# Side-Chain Replacements in a Minibinder Against a HicB Antitoxin

The target is the type II toxin-antitoxin system HicB family antitoxin from *Helicobacter canis*; the sequence shown may be one domain of it.

Target sequence: MTINAIIEKDTDGYFAFVPEFKGCVTCAQSHEEAAANITEAAQLYLESLANDERANIASRHTAIVPIEVSQCLNFRD

Starting binder, the first "best design so far": NEEEEEQEAKLVRLLKAMFRNFSPMASRKGKHSKWKRIMKEAFEQLRELLSDNEEKQEEFDEIYEAFLEKLEEEQ

This is the structural model for those sequences.
């Protein structure tokens, strides 16, 4: 079963979370560490779900897609 | 029932793993802002999943308090 994790980098480190799993988060000092840690957390979260809840997650069709949005900018500059 | 106890035991293990693995980069601001707030919100969200299990809720609270104490020592 495959689910999506999001990893965000800022000046304080790498934050990772799983959108489907409320409360399933980690903060690490590298991308690789964040990926490993969120995978461990997601596995435990999945194991904490009832069988019907796991089936619901497995049956969903989710995707992460890039979209274009515009900023409200000062066109004179 | 036994299924619920197993599920709640996994939630305790999840919280412990998240706090053990919590490792933000050091900062002059003492790590008091964004990441502490995020971890508190995550703790609260997971705690809601324990329903009326007061024993597991107390265990959750003890784990969270120990996490906070560790952060203060590392400042």
């Amino acid at each position: 079963m495959t689910i999506n994790a999001i990893i965000e980098k800022d000046t304080d480190g790498y934050f990772a979370f799983v959108p489907e799993f409320k409360g399933c988060v980690t903060c690490a000092q590298s991308h690789e560490e964040a990926a490993a840690n969120i995978t461990e957390a997601a596995q435990l979260y999945l194991e904490s779900l009832a069988n019907d809840e796991r089936a619901n997650i497995a049956s969903r069709h989710t995707a992460i897609v890039p979209i274009e949005v515009s900023q409200c900018l000062n066109f004179r500059d | 029932n036994e299924e619920e106890e197993e599920q709640e035991a996994k939630l305790v293990r999840l919280l412990k793993a998240m706090f053990r693995n919590f490792s933000p980069m050091a900062s002059r601001k003492g790590k008091h802002s964004k990441w502490k707030r995020i971890m508190k919100e995550a703790f609260e969200q997971l705690r809601e999943l324990l329903s009326d299990n007061e024993e597991k809720q107390e265990e959750f609270d003890e784990i969270y308090e120990a996490f906070l104490e560790k952060l203060e020592e590392e400042q």

Every structure and every binding effect below was computed, not measured, so even the plausible ones remain predictions.

## Step 1: Gln7→Leu

The predicted effect of Gln7→Leu on binding was neutral, so the replacement was not kept. Residue 7 sits on the binder's helix 1, where Gln7 lay against the target's Ser48 and Leu49. Leu7 kept both neighbors and added the target's Ala50. The extra contact was small, and losing a polar group beside Ser48 may have offset it.

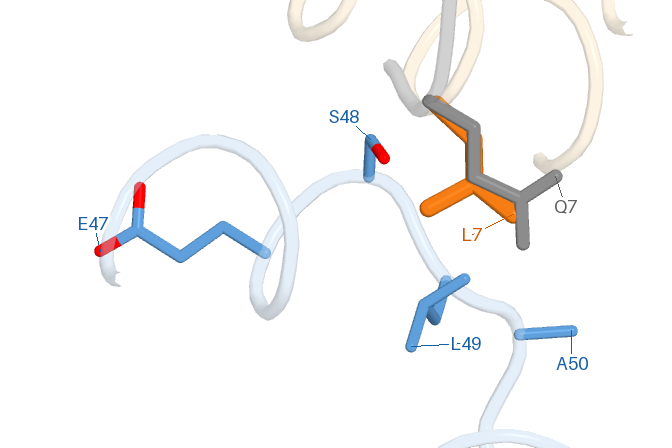
Close-up of Gln7→Leu, with the old side chain in gray, the new one in orange and target residues Glu47, Ser48, Leu49 and Ala50 in blue. The close-ups each come from a single predicted structure, whose polar contacts are dashed; the description keeps to bonds found in a majority of the models.

## Step 2: Glu3→Lys, Lys10→Arg and Met18→Asn

The modeled complex suggested that these three helix 1 replacements together loosened binding to the target relative to the best design so far, and they were dropped. Arg10 kept Lys10's salt bridge with the target's Glu47 and its contact with Ser48, and also reached Leu44. Lys3 lost a slight touch on Asn51. Asn18 kept only part of Met18's light contact around Gly23 and Val25, and the binder's Asn21 no longer met the target's Asn37. A polar Asn18 beside Val25 is a plausible weakness, but the trio was not separated.

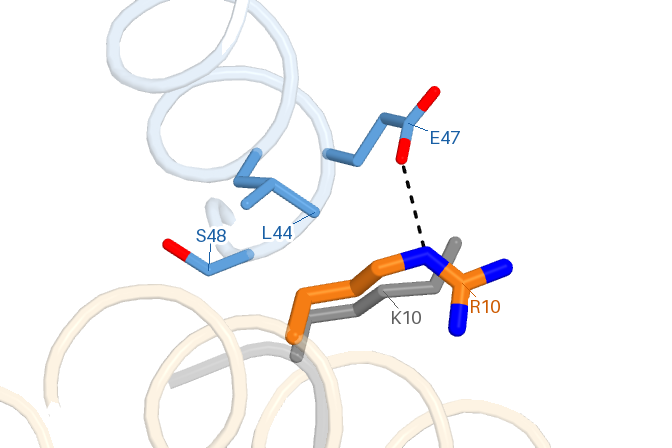
Close-up of Lys10→Arg with target residues Leu44, Glu47 and Ser48.

## Step 3: Lys10→Arg, Ile38→Val and Leu49→Phe

Taken together, these replacements may well have made a binder that holds the target much less tightly than the best design so far, by prediction; none was kept. Arg10 again preserved the contacts with Glu47 and Ser48. On helix 2, Val38 still met the target's Phe15 and added Val25, while Phe49 exchanged the target's Tyr45 for its Leu49. The binder's Lys34 also lost its salt bridge with the target's Asp10. That lost charge pair may have contributed, though the contacts do not account for so large a drop.

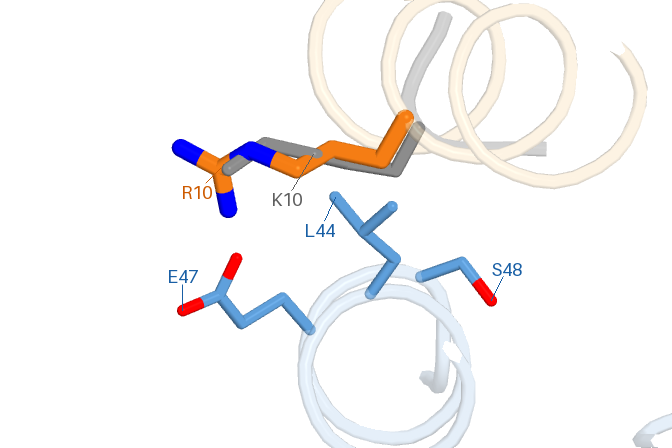
Close-up of Lys10→Arg with target residues Leu44, Glu47 and Ser48.

## Step 4: Ala17→Val, Met18→Ile and Phe22→His

For this helix 1 triple variant, predicted affinity relative to the best design so far stayed level, and the design was left unchanged. Val17 settled against the target's Glu40 and Leu44, which Ala17 had only grazed, and Ile18 made firmer contact with Val25. His22, however, merely brushed Cys27, where Phe22 had been in fuller contact. Gains from the larger residue 17 may have balanced the loss of a greasy ring at 22.

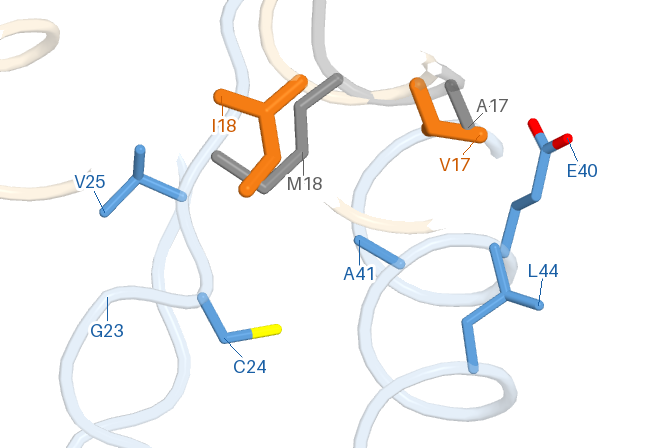
Close-up of Ala17→Val and Met18→Ile with target residues Gly23, Cys24, Val25, Glu40, Ala41 and Leu44.

## Step 5: Arg20→Tyr

The binder with Arg20→Tyr should, by prediction, have bound the target as avidly as the best design so far; Arg20 stayed. On helix 1, Arg20 formed a salt bridge with the target's Glu40, whereas Tyr20 made no lasting contact. Elsewhere, the binder's Phe22 gained the target's Phe15 and Met18 gained Val25, while Trp35 lost Cys27. The charge pair with Glu40 may therefore have been worth little on balance.

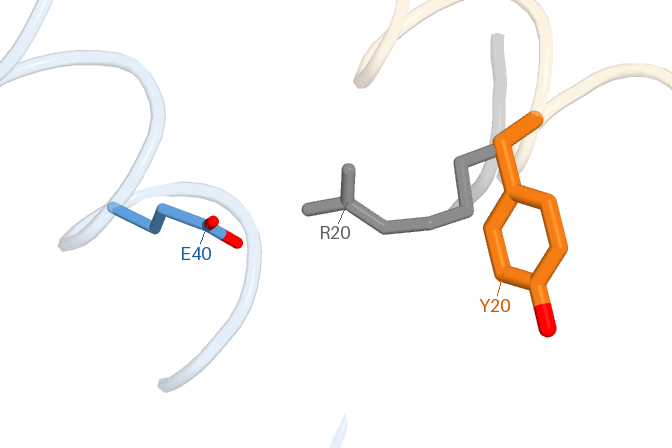
Close-up of Arg20→Tyr with target residue Glu40.

## Step 6: Gln7→Glu, Leu14→Ile and Leu49→Gln

When Gln7→Glu, Leu14→Ile and Leu49→Gln were put into the binder together, predicted affinity for the target fell sharply, and all three were discarded. On helix 1, Glu7 kept the target's Ser48 but lost Leu49, and Ile14 kept Leu44 and Tyr45 but lost Ala41. On helix 2, Gln49 replaced nonpolar contact with Tyr45 by a hydrogen bond to it. Reduced nonpolar contact may have mattered, but the shares of the three cannot be told apart.

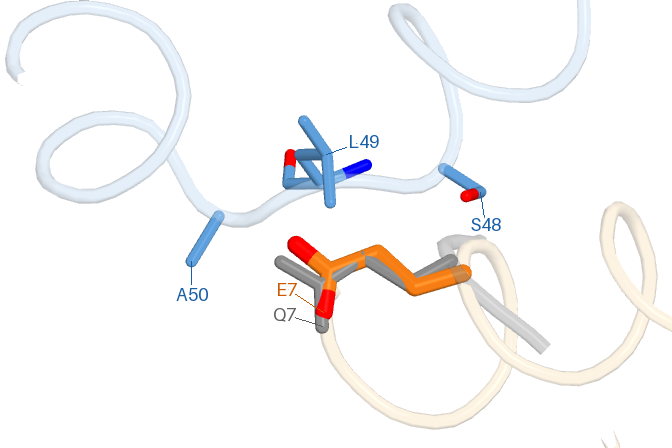
Close-up of Gln7→Glu with target residues Ser48, Leu49 and Ala50.

## Step 7: Ala17→Phe

The predicted effect of Ala17→Phe on binding was favorable, and Phe17 was carried forward. Ala17, on helix 1, had only grazed the target's Glu40 and Leu44. Phe17 lay against Asn37, Glu40 and Ala41. The binder's Arg20 lost its salt bridge with Glu40, yet the design still came out ahead. A large aromatic ring probably covered target surface that a methyl group could not.

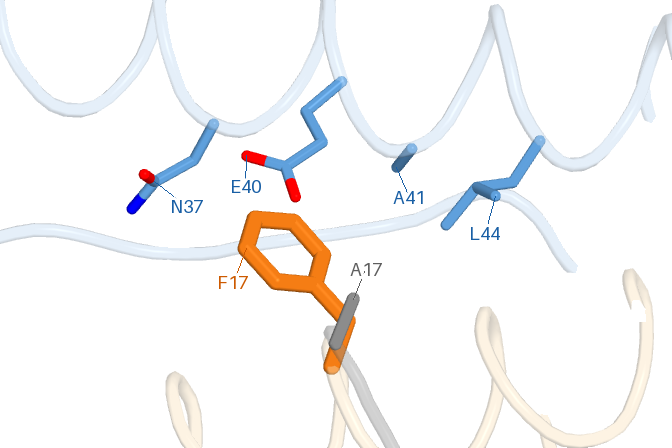
Close-up of Ala17→Phe with target residues Asn37, Glu40, Ala41 and Leu44.

## Step 8: Gln7→Arg, Ser27→Ala and Leu49→Arg

The modeled complex suggested that this trio, versus the best design so far, tightened binding to the target, and all three replacements were carried forward. Gln7 had touched Ser48 and hydrogen-bonded to the backbone of the target's Leu49; Arg7 instead lay against Ser48, Leu49 and Ala50. On helix 2, Arg49 gave up Tyr45 for contact with Ser48 and hydrogen bonds to its side chain and backbone. Residue 27 had no steady target contact before or after. Long, polar arginines plausibly suit this Ser48 region, but the credit belongs to the set.

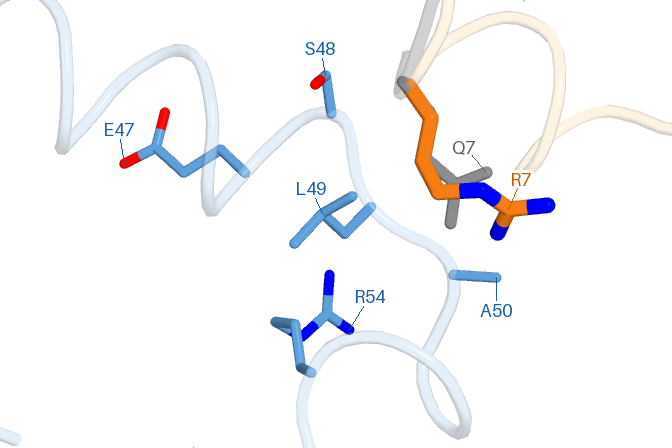
Close-up of Gln7→Arg with target residues Glu47, Ser48, Leu49, Ala50 and Arg54.

## Step 9: Arg28→Ser

Taken alone, the Arg28→Ser variant may well have bound the target as tightly as the best design so far, by prediction, so Arg28 remained. Near the end of helix 1, Arg28 made a hydrogen bond to the target's Gln29, and the shorter Ser28 made no lasting contact. That single polar contact seems to have been dispensable.

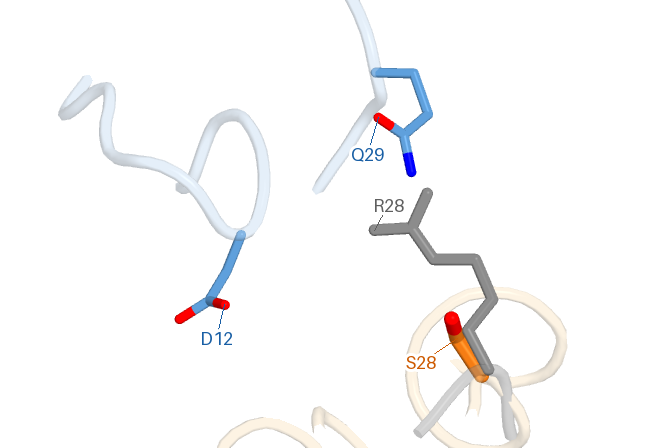
Close-up of Arg28→Ser with target residues Asp12 and Gln29.

## Step 10: Arg28→Lys

For the Arg28→Lys variant, predicted affinity relative to the best design so far stayed level, and Arg28 was again retained. Lys28 kept the positive charge but only skimmed the target's Gln29, without Arg28's hydrogen bond. With Ser28 also neutral, this position appears tolerant.

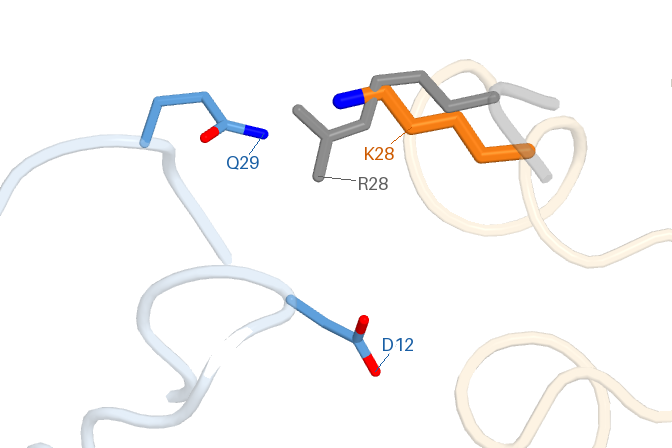
Close-up of Arg28→Lys with target residues Asp12 and Gln29.

## Step 11: Met18→Ile

The binder with Met18→Ile should, by prediction, have bound the target as avidly as the best design so far; Met18 was kept. Both side chains, on helix 1, rested against the target's Val25. They are similarly nonpolar, which probably explains why they were interchangeable.

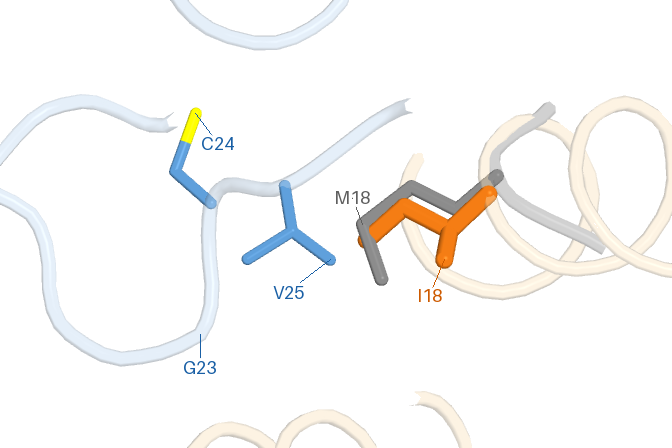
Close-up of Met18→Ile with target residues Gly23, Cys24 and Val25.

## Step 12: Lys10→Asn, Lys34→Gly and Leu46→Met

When these three replacements were put into the binder, predicted affinity for the target fell, and none was kept. On helix 1, Asn10 still touched Glu47 and Ser48 and hydrogen-bonded to Glu47's backbone, but the salt bridge was gone. On helix 2, Gly34 lost the salt bridge with the target's Asp10, and Met46 lost Tyr45 and only grazed Gly23. Losing two charge pairs at once is a reasonable suspect, though the set was not divided.

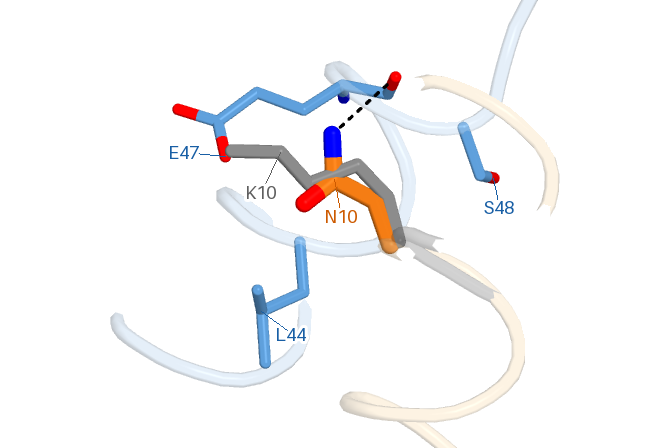
Close-up of Lys10→Asn with target residues Leu44, Glu47 and Ser48.

## Step 13: Leu14→Arg

The predicted effect of Leu14→Arg on binding was strongly detrimental, and Leu14 was retained. On helix 1, Leu14 nestled against the target's Ala41, Leu44 and Tyr45; Arg14 kept the last two but lost Ala41. The binder's Lys10 also lost its salt bridge with Glu47, though Arg49 gained one with Glu53. A charged side chain probably fits poorly in this largely nonpolar patch.

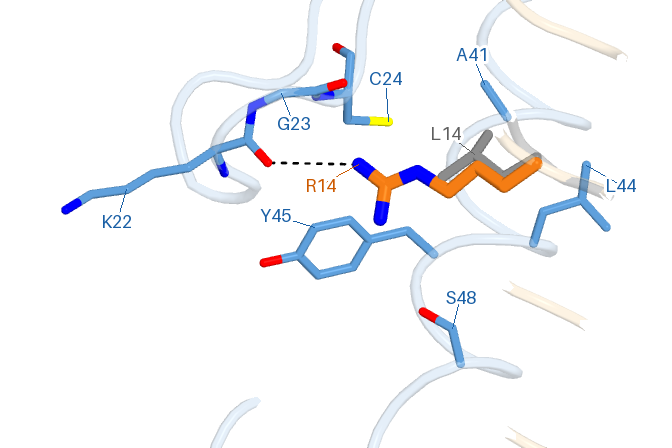
Close-up of Leu14→Arg with target residues Lys22, Gly23, Cys24, Ala41, Leu44, Tyr45 and Ser48.

## Step 14: Lys10→Gln

The modeled complex suggested that Lys10→Gln, versus the best design so far, did not change binding to the target, and Lys10 stayed. Gln10 gave up the salt bridge with Glu47 but still lay against Glu47 and Ser48. That retained contact may have been enough, making the charge optional here.

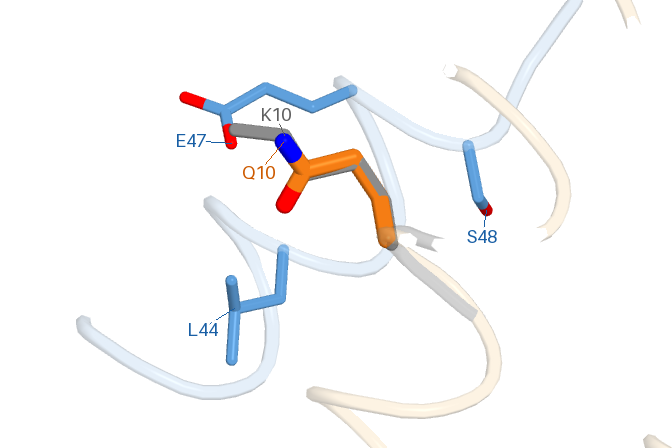
Close-up of Lys10→Gln with target residues Leu44, Glu47 and Ser48.

## Step 15: Lys10→His, Leu14→Ile and Gln45→Met

Taken together, these replacements may well have made a binder that holds the target far less tightly than the best design so far, by prediction; all were dropped. On helix 1, His10 swapped the salt bridge with Glu47 for a hydrogen bond, and Ile14 again lost Ala41. On helix 2, Met45 still met the target's Lys22 and Gly23 but lost Gln45's hydrogen bond to Gly23's backbone. Met45 cannot make that bond through its side chain, but its share of the loss is unknown.

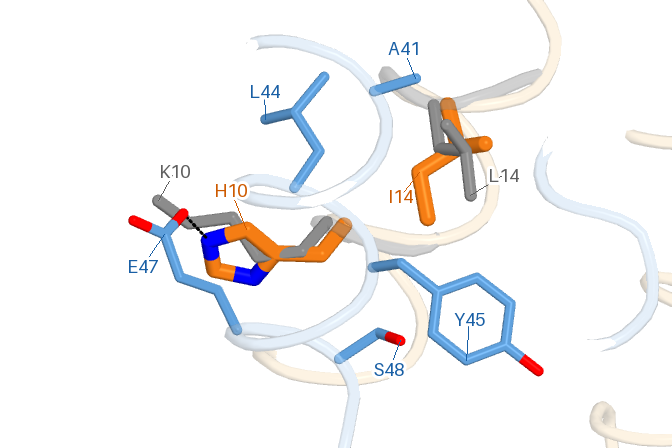
Close-up of Lys10→His and Leu14→Ile with target residues Ala41, Leu44, Tyr45, Glu47 and Ser48.

## Step 16: Lys10→Ile, Leu14→Asn and Ala42→Ile

For this triple variant, predicted affinity relative to the best design so far fell steeply, and the design was left as it was. The model could not place the new side chains reliably, so no new contacts can be described. Before the change, Lys10 paired with Glu47, Leu14 filled the Ala41, Leu44 and Tyr45 patch, and Ala42 on helix 2 sat against Gly23. Polar Asn14 in that patch is one plausible problem among three.

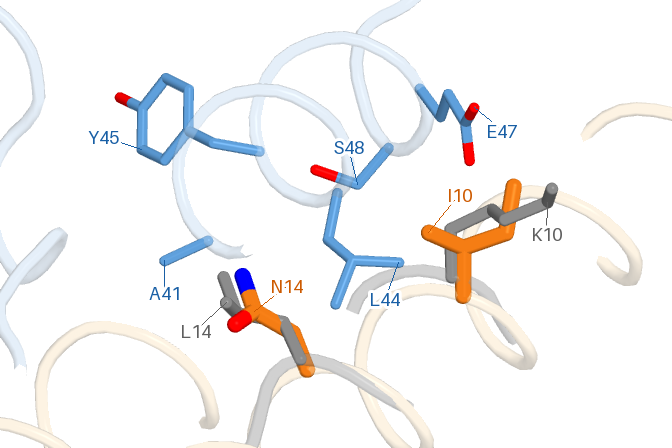
Close-up of Lys10→Ile and Leu14→Asn with target residues Ala41, Leu44, Tyr45, Glu47 and Ser48.

## Step 17: Arg7→Ala, Lys10→Gln and Ala42→Phe

The binder with these three replacements should, by prediction, have bound the target far less avidly than the best design so far, and none was kept. Ala7 held on to Ser48 but lost Leu49 and Ala50. Phe42 met Gly23 and Val25, while the binder's Trp35 lost the target's Phe15. Since Lys10→Gln alone had been neutral, suspicion falls on the short Ala7, the bulky Phe42 or the combination.

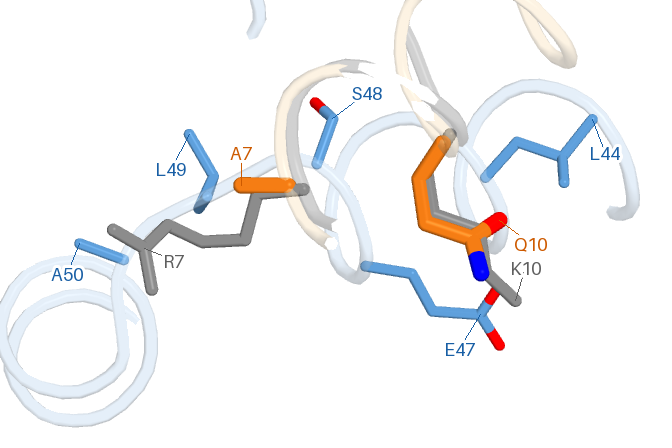
Close-up of Arg7→Ala and Lys10→Gln with target residues Leu44, Glu47, Ser48, Leu49 and Ala50.

## The Best Design

The overall best was the design reached with Ala17→Phe, followed by Gln7→Arg, Ser27→Ala and Leu49→Arg. It was predicted to bind better than the starting binder.

Final binder sequence: NEEEEEREAKLVRLLKFMFRNFSPMAARKGKHSKWKRIMKEAFEQLRERLSDNEEKQEEFDEIYEAFLEKLEEEQ

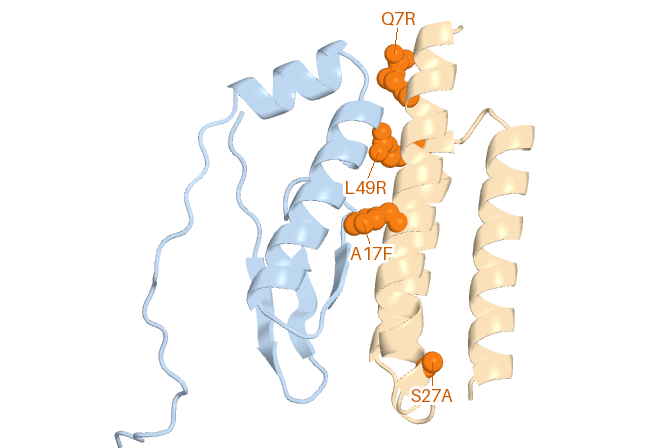
The whole final complex, with the target in pale blue, the binder in pale orange and the side chains that differ from the start as orange spheres.

## What This Target Wants from a Binder

The predictions favor a nonpolar core on helix 1. Leu14 should stay: arginine alone was strongly unfavorable there, and isoleucine and asparagine appeared only in sets that fell sharply. Position 17 favors a large aromatic, the clearest single gain. Position 18 accepts methionine or isoleucine beside the target's Val25; asparagine appeared only in a weaker set.

Around the target's Ser48, the predictions favor arginine at positions 7 and 49, though those changes were tested together, with Ser27→Ala. At position 10, lysine and glutamine were equivalent, so contact with Glu47 and Ser48 seems to matter more than the charge. Position 28 is tolerant.

On helix 2, Trp35 and Ile38 meet the target's Phe15, Lys34 pairs with Asp10, and Gln45 bonds to Gly23's backbone. Keeping them is the cautious choice, since Trp35 was never replaced and the others changed only within losing sets. The same caution favors a small residue at position 42, where isoleucine and phenylalanine both appeared in sharply weaker sets. Above all, avoid placing charge in the patch formed by Ala41, Leu44 and Tyr45, and do not assume that every lost salt bridge is costly.